# Candidate swaps in a nanobody against the protein VAC14 homolog of Mesangiospermae

The target is the protein VAC14 homolog from Mesangiospermae, shown here as a stretch that may be one domain of it.

Target sequence: MADALSVIPAAVLRNLSDKLYEKRKNAALEVEGIVKQLAAAGDHDKITAVIKLLTTEFTYSPQSNHRKGGLIGLAAATVGLTTEAAQHLEVSFCI

Starting nanobody sequence: QVQLVESGGGLVQPGRSLRLSCAASGYTVSEYSHAWYRQAPGKQRELVASIYRRGSTAYADSVKGRFTISRDNGKNTVYLQMNSLKPEDTAVYYCNVDDLDYWGQGTQVTVSS

Co-folded model of the target and the binder:
């Protein structure tokens, strides 16, 4: 069972929907780091759970600050995945 | 118009349980995210638990496994079940509804021998 809430601190999730952009941005950077660690560990179930949480509770929320946080949170998650994807792409070109 | 009333606090011995209630009026609890915060004397207010619109929950590390946030949409009420209470849990506990930025007056929880 994958549980995004076990890998993202509650305070980080609370800040992701804060009215202040600076707090939302800093929370998204924390999400980026967490997803990078999950990607390096190959924990795809937890990555999937993080994406599902961000989409369902944030991006598709009727609440404006949740939507803003979800969009930058998903962008940050994509950045966190990029290092692992780049390594796989680089290996493929060498083969 | 929006009102949050916390209740259920009290004095209890370590290891015991309490359930806090946050009765909401003026809005529908299931449409918003809610959180419990606490503030101990001389300390800053800290997040304890959150519940989101679709039911996802999150907890501070210090209470994970011991506290459970929940809600009863029929009673328009949010709860905090606090098990295995420790002296460190002594604080005033506040209920908050996220995007409306409303707070209750707080309920005192004291854990002492």
């Amino acid at each position: 069972m994958a549980d995004a809430l076990s890998v993202i601190p509650a305070a980080v999730l609370r800040n992701l929907s804060d009215k202040l952009y600076e707090k939302r941005k800093n929370a998204a950077l924390e999400v980026e780091g967490i997803v990078k660690q999950l990607a390096a560990a190959g924990d795809h179930d937890k990555i999937t759970a993080v994406i599902k949480l961000l989409t369902t509770e944030f991006t598709y929320s009727p609440q404006s600050n949740h939507r803003k946080g979800g969009l930058i949170g998903l962008a940050a998650a994509t950045v966190g995945l990029t290092t692992e994807a780049a390594q796989h792409l680089e290996v493929s070109f060498c083969i | 118009q929006v009102q949050l009333v916390e209740s259920g606090g009290g004095l209890v011995q370590p290891g015991r349980s309490l359930r806090l209630s946050c009765a909401a009026s003026g809005y529908t609890v299931s449409e918003y995210s809610h959180a419990w915060y606490r503030q101990a004397p001389g300390k800053q207010r800290e997040l304890v638990a959150s519940i989101y619109r679709r039911g996802s929950t999150a907890y501070a590390d210090s209470v994970k496994g011991r506290f459970t946030i929940s809600r009863d949409n029929g009673k328009n009420t949010v709860y905090l079940q606090m098990n295995s209470l420790k002296p460190e849990d002594t604080a005033v506990y506040y209920c908050n509804v996220d995007d409306l930025d409303y707070w209750g007056q707080g309920t005192q929880v004291t854990v002492s021998s």

Structures and binding outcomes in this document are all computed predictions; none comes from a laboratory assay. Residues are numbered sequentially along each chain as shown.

## Candidate 1: p.Arg53Phe

When introduced into this binder, p.Arg53Phe is predicted to improve binding to the target, and the variant becomes the current lead. Position 53 lies in CDR2. In the starting design, Arg53 only packs against target Pro62. Phe53 keeps that neighbor, adds packing on target Glu57, Tyr60 and Ser61, and forms a backbone hydrogen bond to Glu57. Elsewhere, binder Ser33 gains a hydrogen bond to target His66, and binder Asp101 a salt bridge with target Lys19. A likely reason is that an uncharged side chain suits the surroundings of Pro62 better than arginine does.

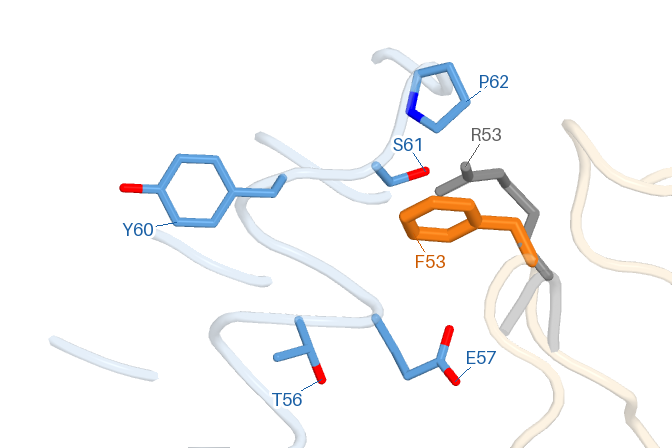
Close-up of p.Arg53Phe near target Glu57, Tyr60 and Pro62, with the old side chain in gray, the new one in orange and the target's residues in blue. Throughout, dashed lines are the polar contacts of just the one model drawn; a bond that most other predictions lack is treated as absent in the text.

## Candidate 2: p.Tyr52Ala

Assessed p.Tyr52Ala; the binder is predicted to underperform the current lead by a wide margin, so the lead stands. Tyr52, also in CDR2, lays its ring against target Glu57, Phe58 and His66. With Ala52 the modelled complex is too uncertain for any new contacts to be read. The loss probably reflects size and aromaticity, since alanine is far too small to replace the tyrosine ring beside Phe58.

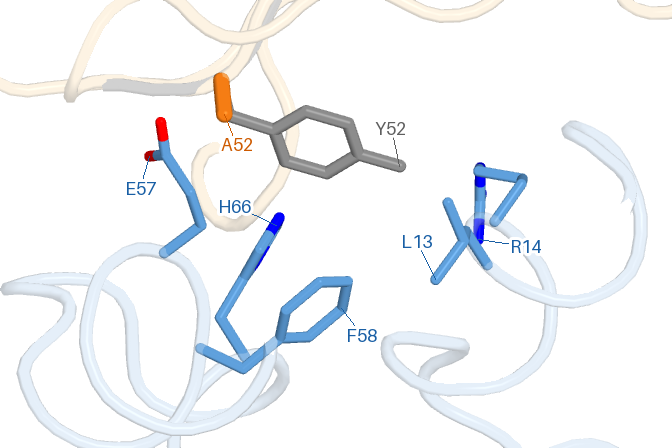
Close-up of p.Tyr52Ala, laid onto the earlier design's pose, with target Glu57, Phe58 and His66 among the residues drawn.

## Candidate 3: p.Ser56Tyr with p.Asp99His

Checked p.Ser56Tyr together with p.Asp99His in silico; the pair looks like a wash by prediction, and the current lead is kept. In CDR2, Ser56 touches target Glu57 and hydrogen-bonds to it through both backbone and side chain. Tyr56 keeps the backbone bond and the packing, loses the side-chain bond, and reaches target Leu13 and Leu53. In CDR3, Asp99 packs on target Gln63 and Asn65 and hydrogen-bonds to His66 and to the backbone of Ser64 and Asn65. His99 retains only Gln63, which it packs against and hydrogen-bonds. Binder Arg54 also stops packing on target Thr56. Perhaps the added nonpolar packing at 56 offsets the polar contacts lost at 99, but the pair cannot show what each swap does alone.

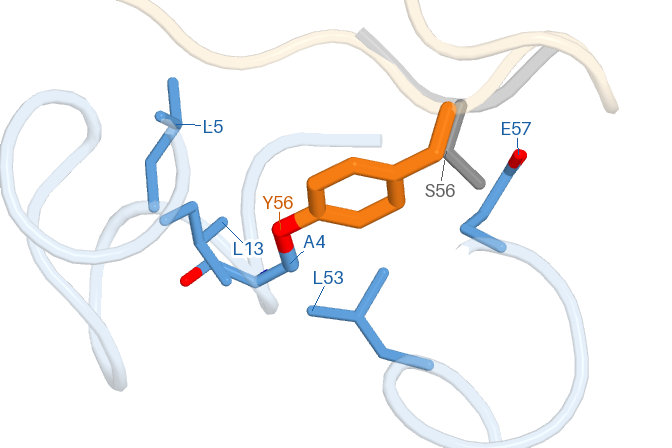
Close-up of p.Ser56Tyr, with target Leu13, Leu53 and Glu57 among the residues drawn.

## Candidate 4: p.Ser33Leu with p.Asp99Thr

Scored the p.Ser33Leu and p.Asp99Thr variant; the predicted verdict is strongly detrimental, and the current lead remains. Ser33, in CDR1, hydrogen-bonds to target Gln63 through backbone and side chain, and to target His66. Asp99 holds the Gln63 to His66 stretch from CDR3, as described above. Neither Leu33 nor Thr99 has a placement reliable enough to interpret. The swaps remove a hydroxyl group and a negative charge that face polar target residues, which may be the cause, though this candidate cannot say which removal matters more.

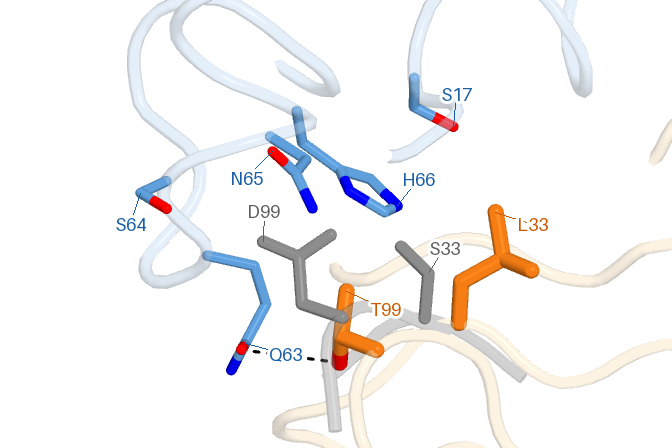
Close-up of p.Ser33Leu and p.Asp99Thr near target Gln63, Ser64, Asn65 and His66.

## Candidate 5: p.Ser56Thr

p.Ser56Thr within the binding region of the binder is predicted to favor binding to the target, and the variant becomes the current lead. Thr56 preserves everything Ser56 does at target Glu57: the packing, the backbone hydrogen bond and the side-chain hydrogen bond. It also packs on target Leu53. The likely benefit is the extra methyl group, which offers nonpolar surface to the leucine while the hydroxyl stays available for the glutamate.

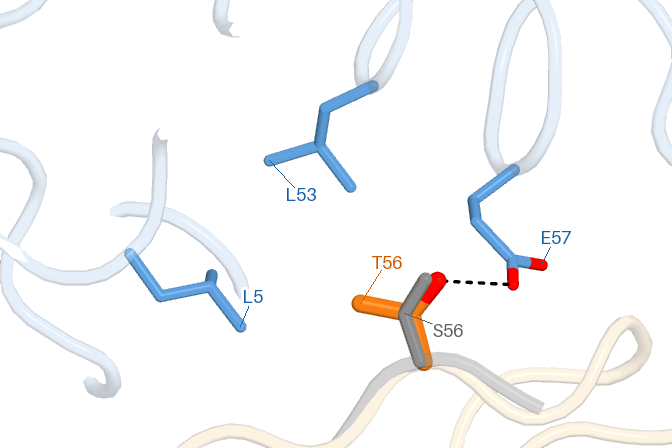
Close-up of p.Ser56Thr near target Leu5, Leu53 and Glu57.

## Candidate 6: p.Leu100Asp

With p.Leu100Asp, the binder is expected to bind far less tightly, and the current lead is retained. Leu100 sits in CDR3 but makes no lasting contact with the target. The variant's modelled placement is too uncertain to reveal what Asp100 does. The contacts therefore do not explain the loss.

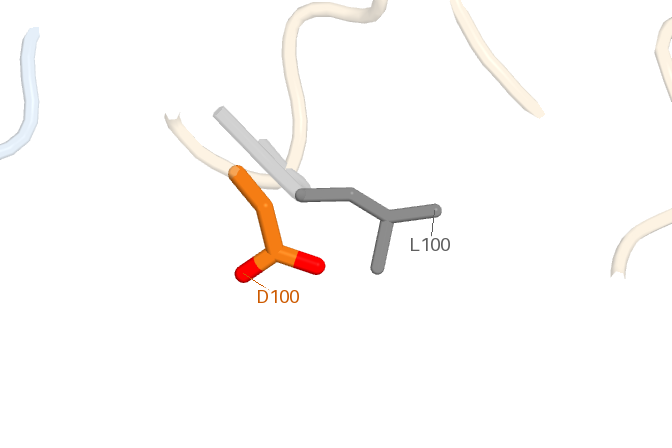
Close-up of p.Leu100Asp, laid onto the earlier design's pose, with no target residue close enough to be drawn.

## Candidate 7: p.Asn96Glu with p.Asp98Asn

When introduced into this binder together, p.Asn96Glu and p.Asp98Asn are predicted to improve binding to the target, and the double variant becomes the current lead. Both positions are in CDR3, close to target Arg14. Before the change, Asn96 makes only marginal contact with that arginine, while Asp98 forms a salt bridge with it. Afterward, Glu96 carries the salt bridge. Asn98 still hydrogen-bonds to target Arg14, Ser17 and His66 and packs on Arg14 and His66. Binder Glu31 also gains a backbone hydrogen bond to target Gln63. A plausible reading is that Glu96 takes over the charge pairing and leaves residue 98 free to serve as a neutral polar partner, but the two swaps are not separated.

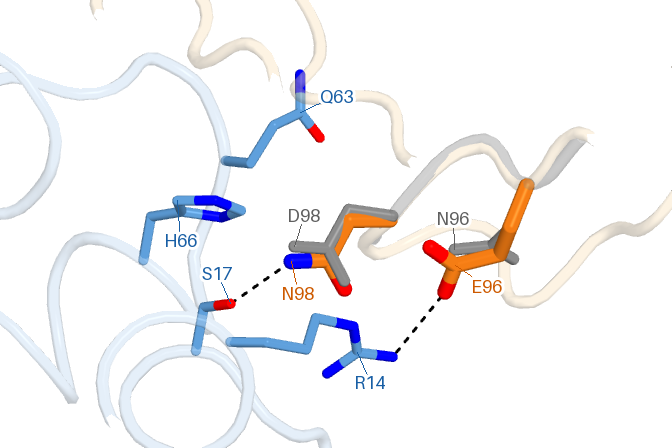
Close-up of p.Asn96Glu and p.Asp98Asn near target Arg14, Ser17, Gln63 and His66.

## Candidate 8: p.Leu100Asp with p.Asp101Gln

Assessed p.Leu100Asp with p.Asp101Gln; the binder is predicted to underperform the current lead, which is unchanged. Asp101, in CDR3, forms a salt bridge with target Lys19. Gln101 has no lasting target contact, and Asp100 only grazes the lysine. Binder Ser33 gains hydrogen bonds to target Gln63, but Glu31 loses its backbone bond there, Asn98 its bond to His66, and Asp99 its packing on Gln63. Losing the charge pairing with Lys19 may contribute, since glutamine is neutral, although the share of each swap is unresolved.

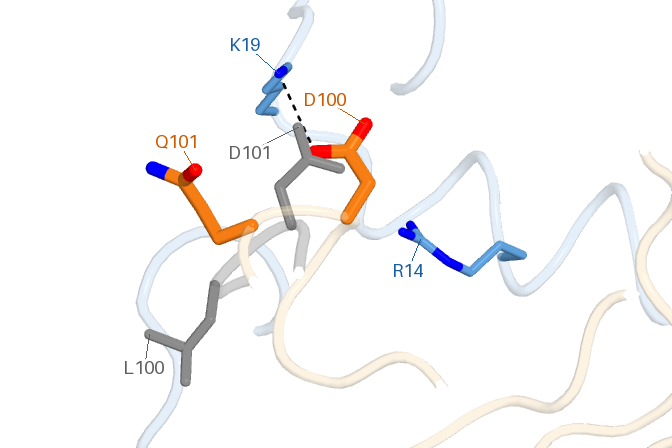
Close-up of p.Leu100Asp and p.Asp101Gln near target Arg14 and Lys19.

## Candidate 9: p.Asp99Thr

Checked p.Asp99Thr in silico; it looks like a severe binder downgrade by prediction, and the current lead stays in place. Asp99 hydrogen-bonds to target His66 and to the backbone of Ser64 and Asn65, and packs on Gln63 and Asn65. Thr99 leaves only weak, passing contact with Ser17, Gln63, Asn65 and His66. The probable cause is the loss of the acid's charge and its polar contacts. Histidine at 99 is not a clean counterexample, because it was tried only alongside Tyr56, whose added packing may have compensated.

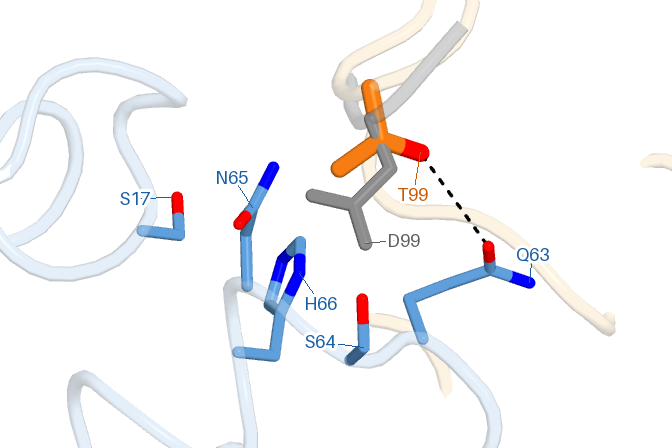
Close-up of p.Asp99Thr near target Gln63, Ser64, Asn65 and His66.

## Candidate 10: p.Leu100Asp

Scored the p.Leu100Asp variant, now built on the newer lead; the predicted verdict is detrimental, and that lead is kept. Neither Leu100 nor Asp100 holds a lasting contact with the target. The visible change is next door, where binder Asp99 loses its hydrogen bonds to the backbone of target Ser64 and Asn65. The new charge may therefore act indirectly, by disturbing Asp99.

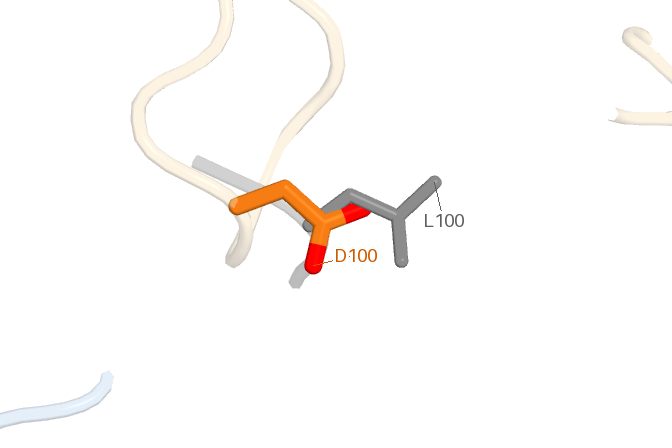
Close-up of p.Leu100Asp, with no target residue close enough to be drawn.

## Candidate 11: p.Phe53Asn

p.Phe53Asn within the binding region of the binder is predicted to have a roughly neutral influence on binding to the target, and the current lead is not replaced. Asn53 keeps packing on target Pro62 but gives up Phe53's packing on Glu57, Tyr60 and Ser61 and its backbone hydrogen bond to Glu57. In exchange, binder Ser33 hydrogen-bonds to target Gln63 through backbone and side chain, and Arg54 bonds to the backbone of Tyr60. Glu31 loses its backbone bond to Gln63. The new polar contacts may balance the lost packing.

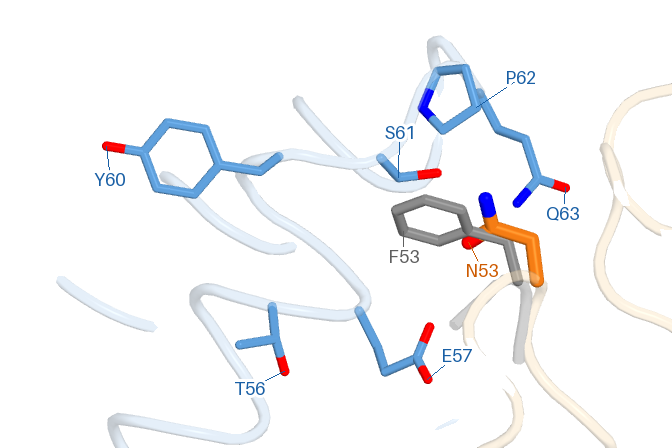
Close-up of p.Phe53Asn, with target Glu57, Tyr60 and Pro62 among the residues drawn.

## Candidate 12: p.Phe53Gln

With p.Phe53Gln, the binder is expected to bind about as tightly, and the current lead holds. Gln53 retains the backbone hydrogen bond to target Glu57 and the packing on Pro62, but not the packing on Glu57, Tyr60 and Ser61. Binder Tyr52 gains a side-chain hydrogen bond to the backbone of target Arg14, while Arg54 loses its packing on Thr56 and Asp99 its bond to the backbone of Ser64. As with asparagine, an uncharged polar side chain seems to be tolerated beside Pro62.

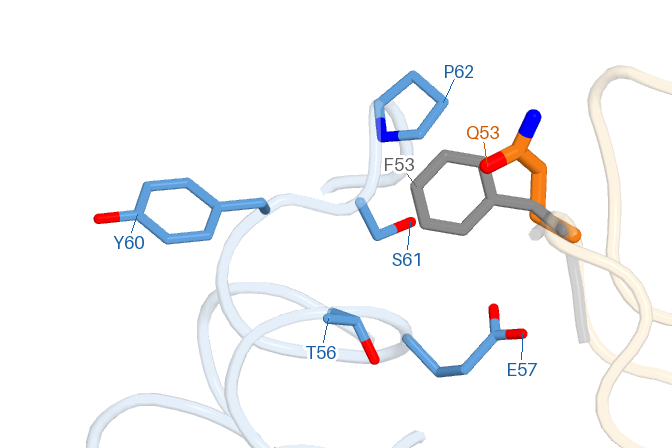
Close-up of p.Phe53Gln, with target Glu57, Tyr60 and Pro62 among the residues drawn.

## Candidate 13: p.His34Asn with p.Asp99Thr

When introduced into this binder together, p.His34Asn and p.Asp99Thr are predicted to impair binding to the target severely, leaving the current lead in place. His34, in CDR1, has no lasting target contact, and neither does Asn34. Thr99 keeps only the packing on target Asn65, and binder Thr56 no longer packs on target Leu53. Threonine at 99 is already predicted to be very costly alone, so it probably accounts for much of the loss; any effect of Asn34 is hidden.

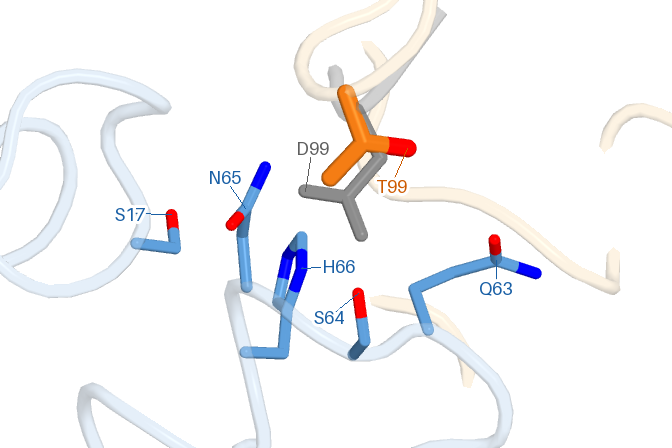
Close-up of p.Asp99Thr near target Gln63, Ser64, Asn65 and His66.

## Candidate 14: p.Asp99Gln

Assessed p.Asp99Gln; the binder is predicted to fall far short of the current lead, which is unchanged. Gln99 still packs on target Gln63 and Asn65, and it hydrogen-bonds to both the backbone and the side chain of Asn65. It loses the bonds to His66 and to the backbone of Ser64, and binder Tyr52 stops packing on His66. Glutamine is polar but neutral, which suggests that polarity alone does not replace the aspartate's charge.

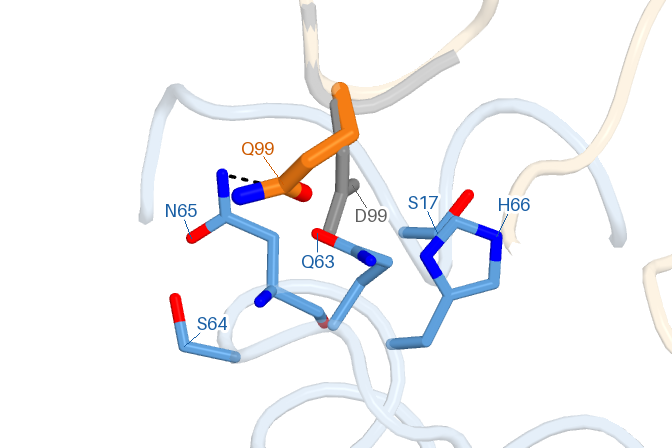
Close-up of p.Asp99Gln near target Gln63, Ser64, Asn65 and His66.

## Candidate 15: p.Tyr52Phe

Checked p.Tyr52Phe in silico; it looks like a binder downgrade by prediction, and the current lead is retained. Phe52 still packs on target Glu57 and Phe58 and picks up Leu13, but it loses His66. Binder Asp99 also loses its hydrogen bond to the backbone of Ser64. The swap removes only a hydroxyl group, so that polar group probably matters in addition to the ring, although the contacts show no direct hydrogen bond from Tyr52 that would settle it.

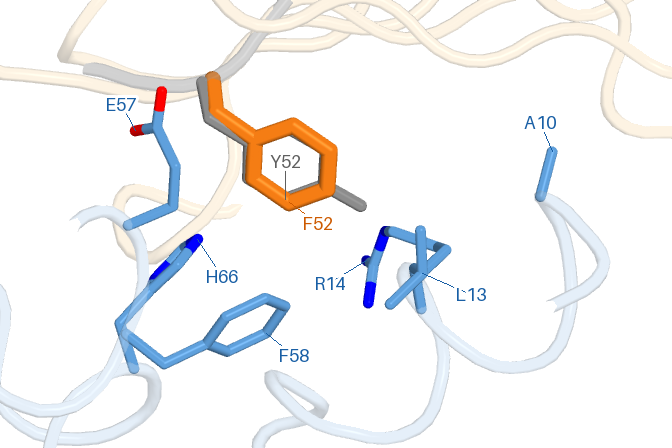
Close-up of p.Tyr52Phe, with target Leu13, Glu57, Phe58 and His66 among the residues drawn.

## Candidate 16: p.Arg54Pro

Scored the p.Arg54Pro variant; the predicted verdict is strongly detrimental, and the current lead is kept. Arg54, in CDR2, packs on target Thr56 and Glu57 and forms a backbone hydrogen bond to Glu57. Pro54 only packs on Glu57. The damage spreads to its neighbors: Phe53 loses its backbone bond to and packing on Glu57, and Gly55 loses its own backbone bond there. Proline's rigidity probably disturbs the loop.

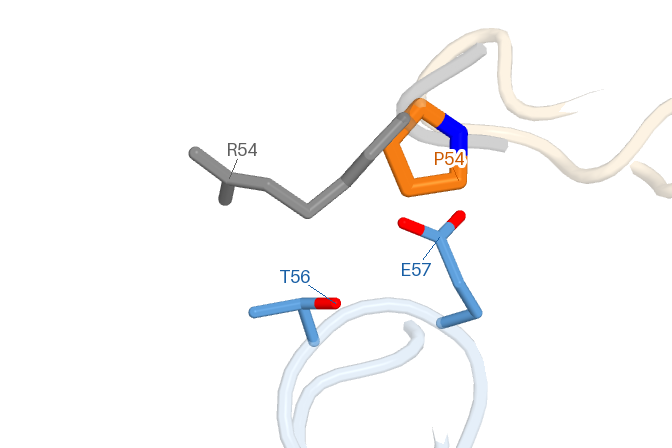
Close-up of p.Arg54Pro near target Thr56 and Glu57.

## Final design

The overall best is the lead set by candidate 7. It carries p.Arg53Phe, p.Ser56Thr, p.Asn96Glu and p.Asp98Asn, and is predicted to bind far better than the starting nanobody.

Final nanobody sequence: QVQLVESGGGLVQPGRSLRLSCAASGYTVSEYSHAWYRQAPGKQRELVASIYFRGTTAYADSVKGRFTISRDNGKNTVYLQMNSLKPEDTAVYYCEVNDLDYWGQGTQVTVSS

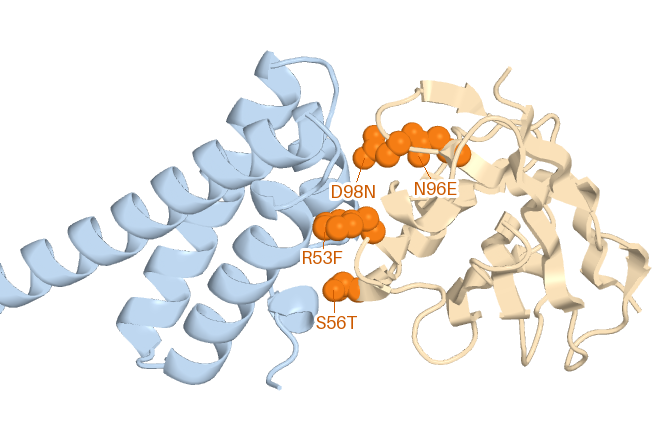
The whole final complex, with the target in pale blue, the binder in pale orange and the side chains that differ from the start as orange spheres.

## What this target wants from a binder

The predictions favor a CDR2 loop that lies along target Glu57. Position 52 calls for tyrosine: alanine is very costly, and even phenylalanine loses ground. Position 53 accepts phenylalanine, asparagine or glutamine about equally in the later lead, while phenylalanine beats the original arginine, so an uncharged side chain appears to be enough. Position 54 should avoid proline, which coincides with the loss of backbone bonds along the loop. Position 56 favors threonine, small enough to keep its hydroxyl on Glu57 and nonpolar enough to touch Leu53. Tyrosine there remains unresolved, having been tried only with a second swap.

In CDR3, the predictions favor acids placed against the target's basic residues. Glutamate at 96 pairs with target Arg14 while asparagine at 98 supplies hydrogen bonds, a combination supported only as a pair. Aspartate at 99 is the clearest requirement: threonine and glutamine are both very costly, and histidine is level only beside Tyr56. Position 100 should not become aspartate, even though leucine there has no lasting target contact. Keeping aspartate at 101 for target Lys19 is sensible but less certain, because its replacement was tested only together with Asp100.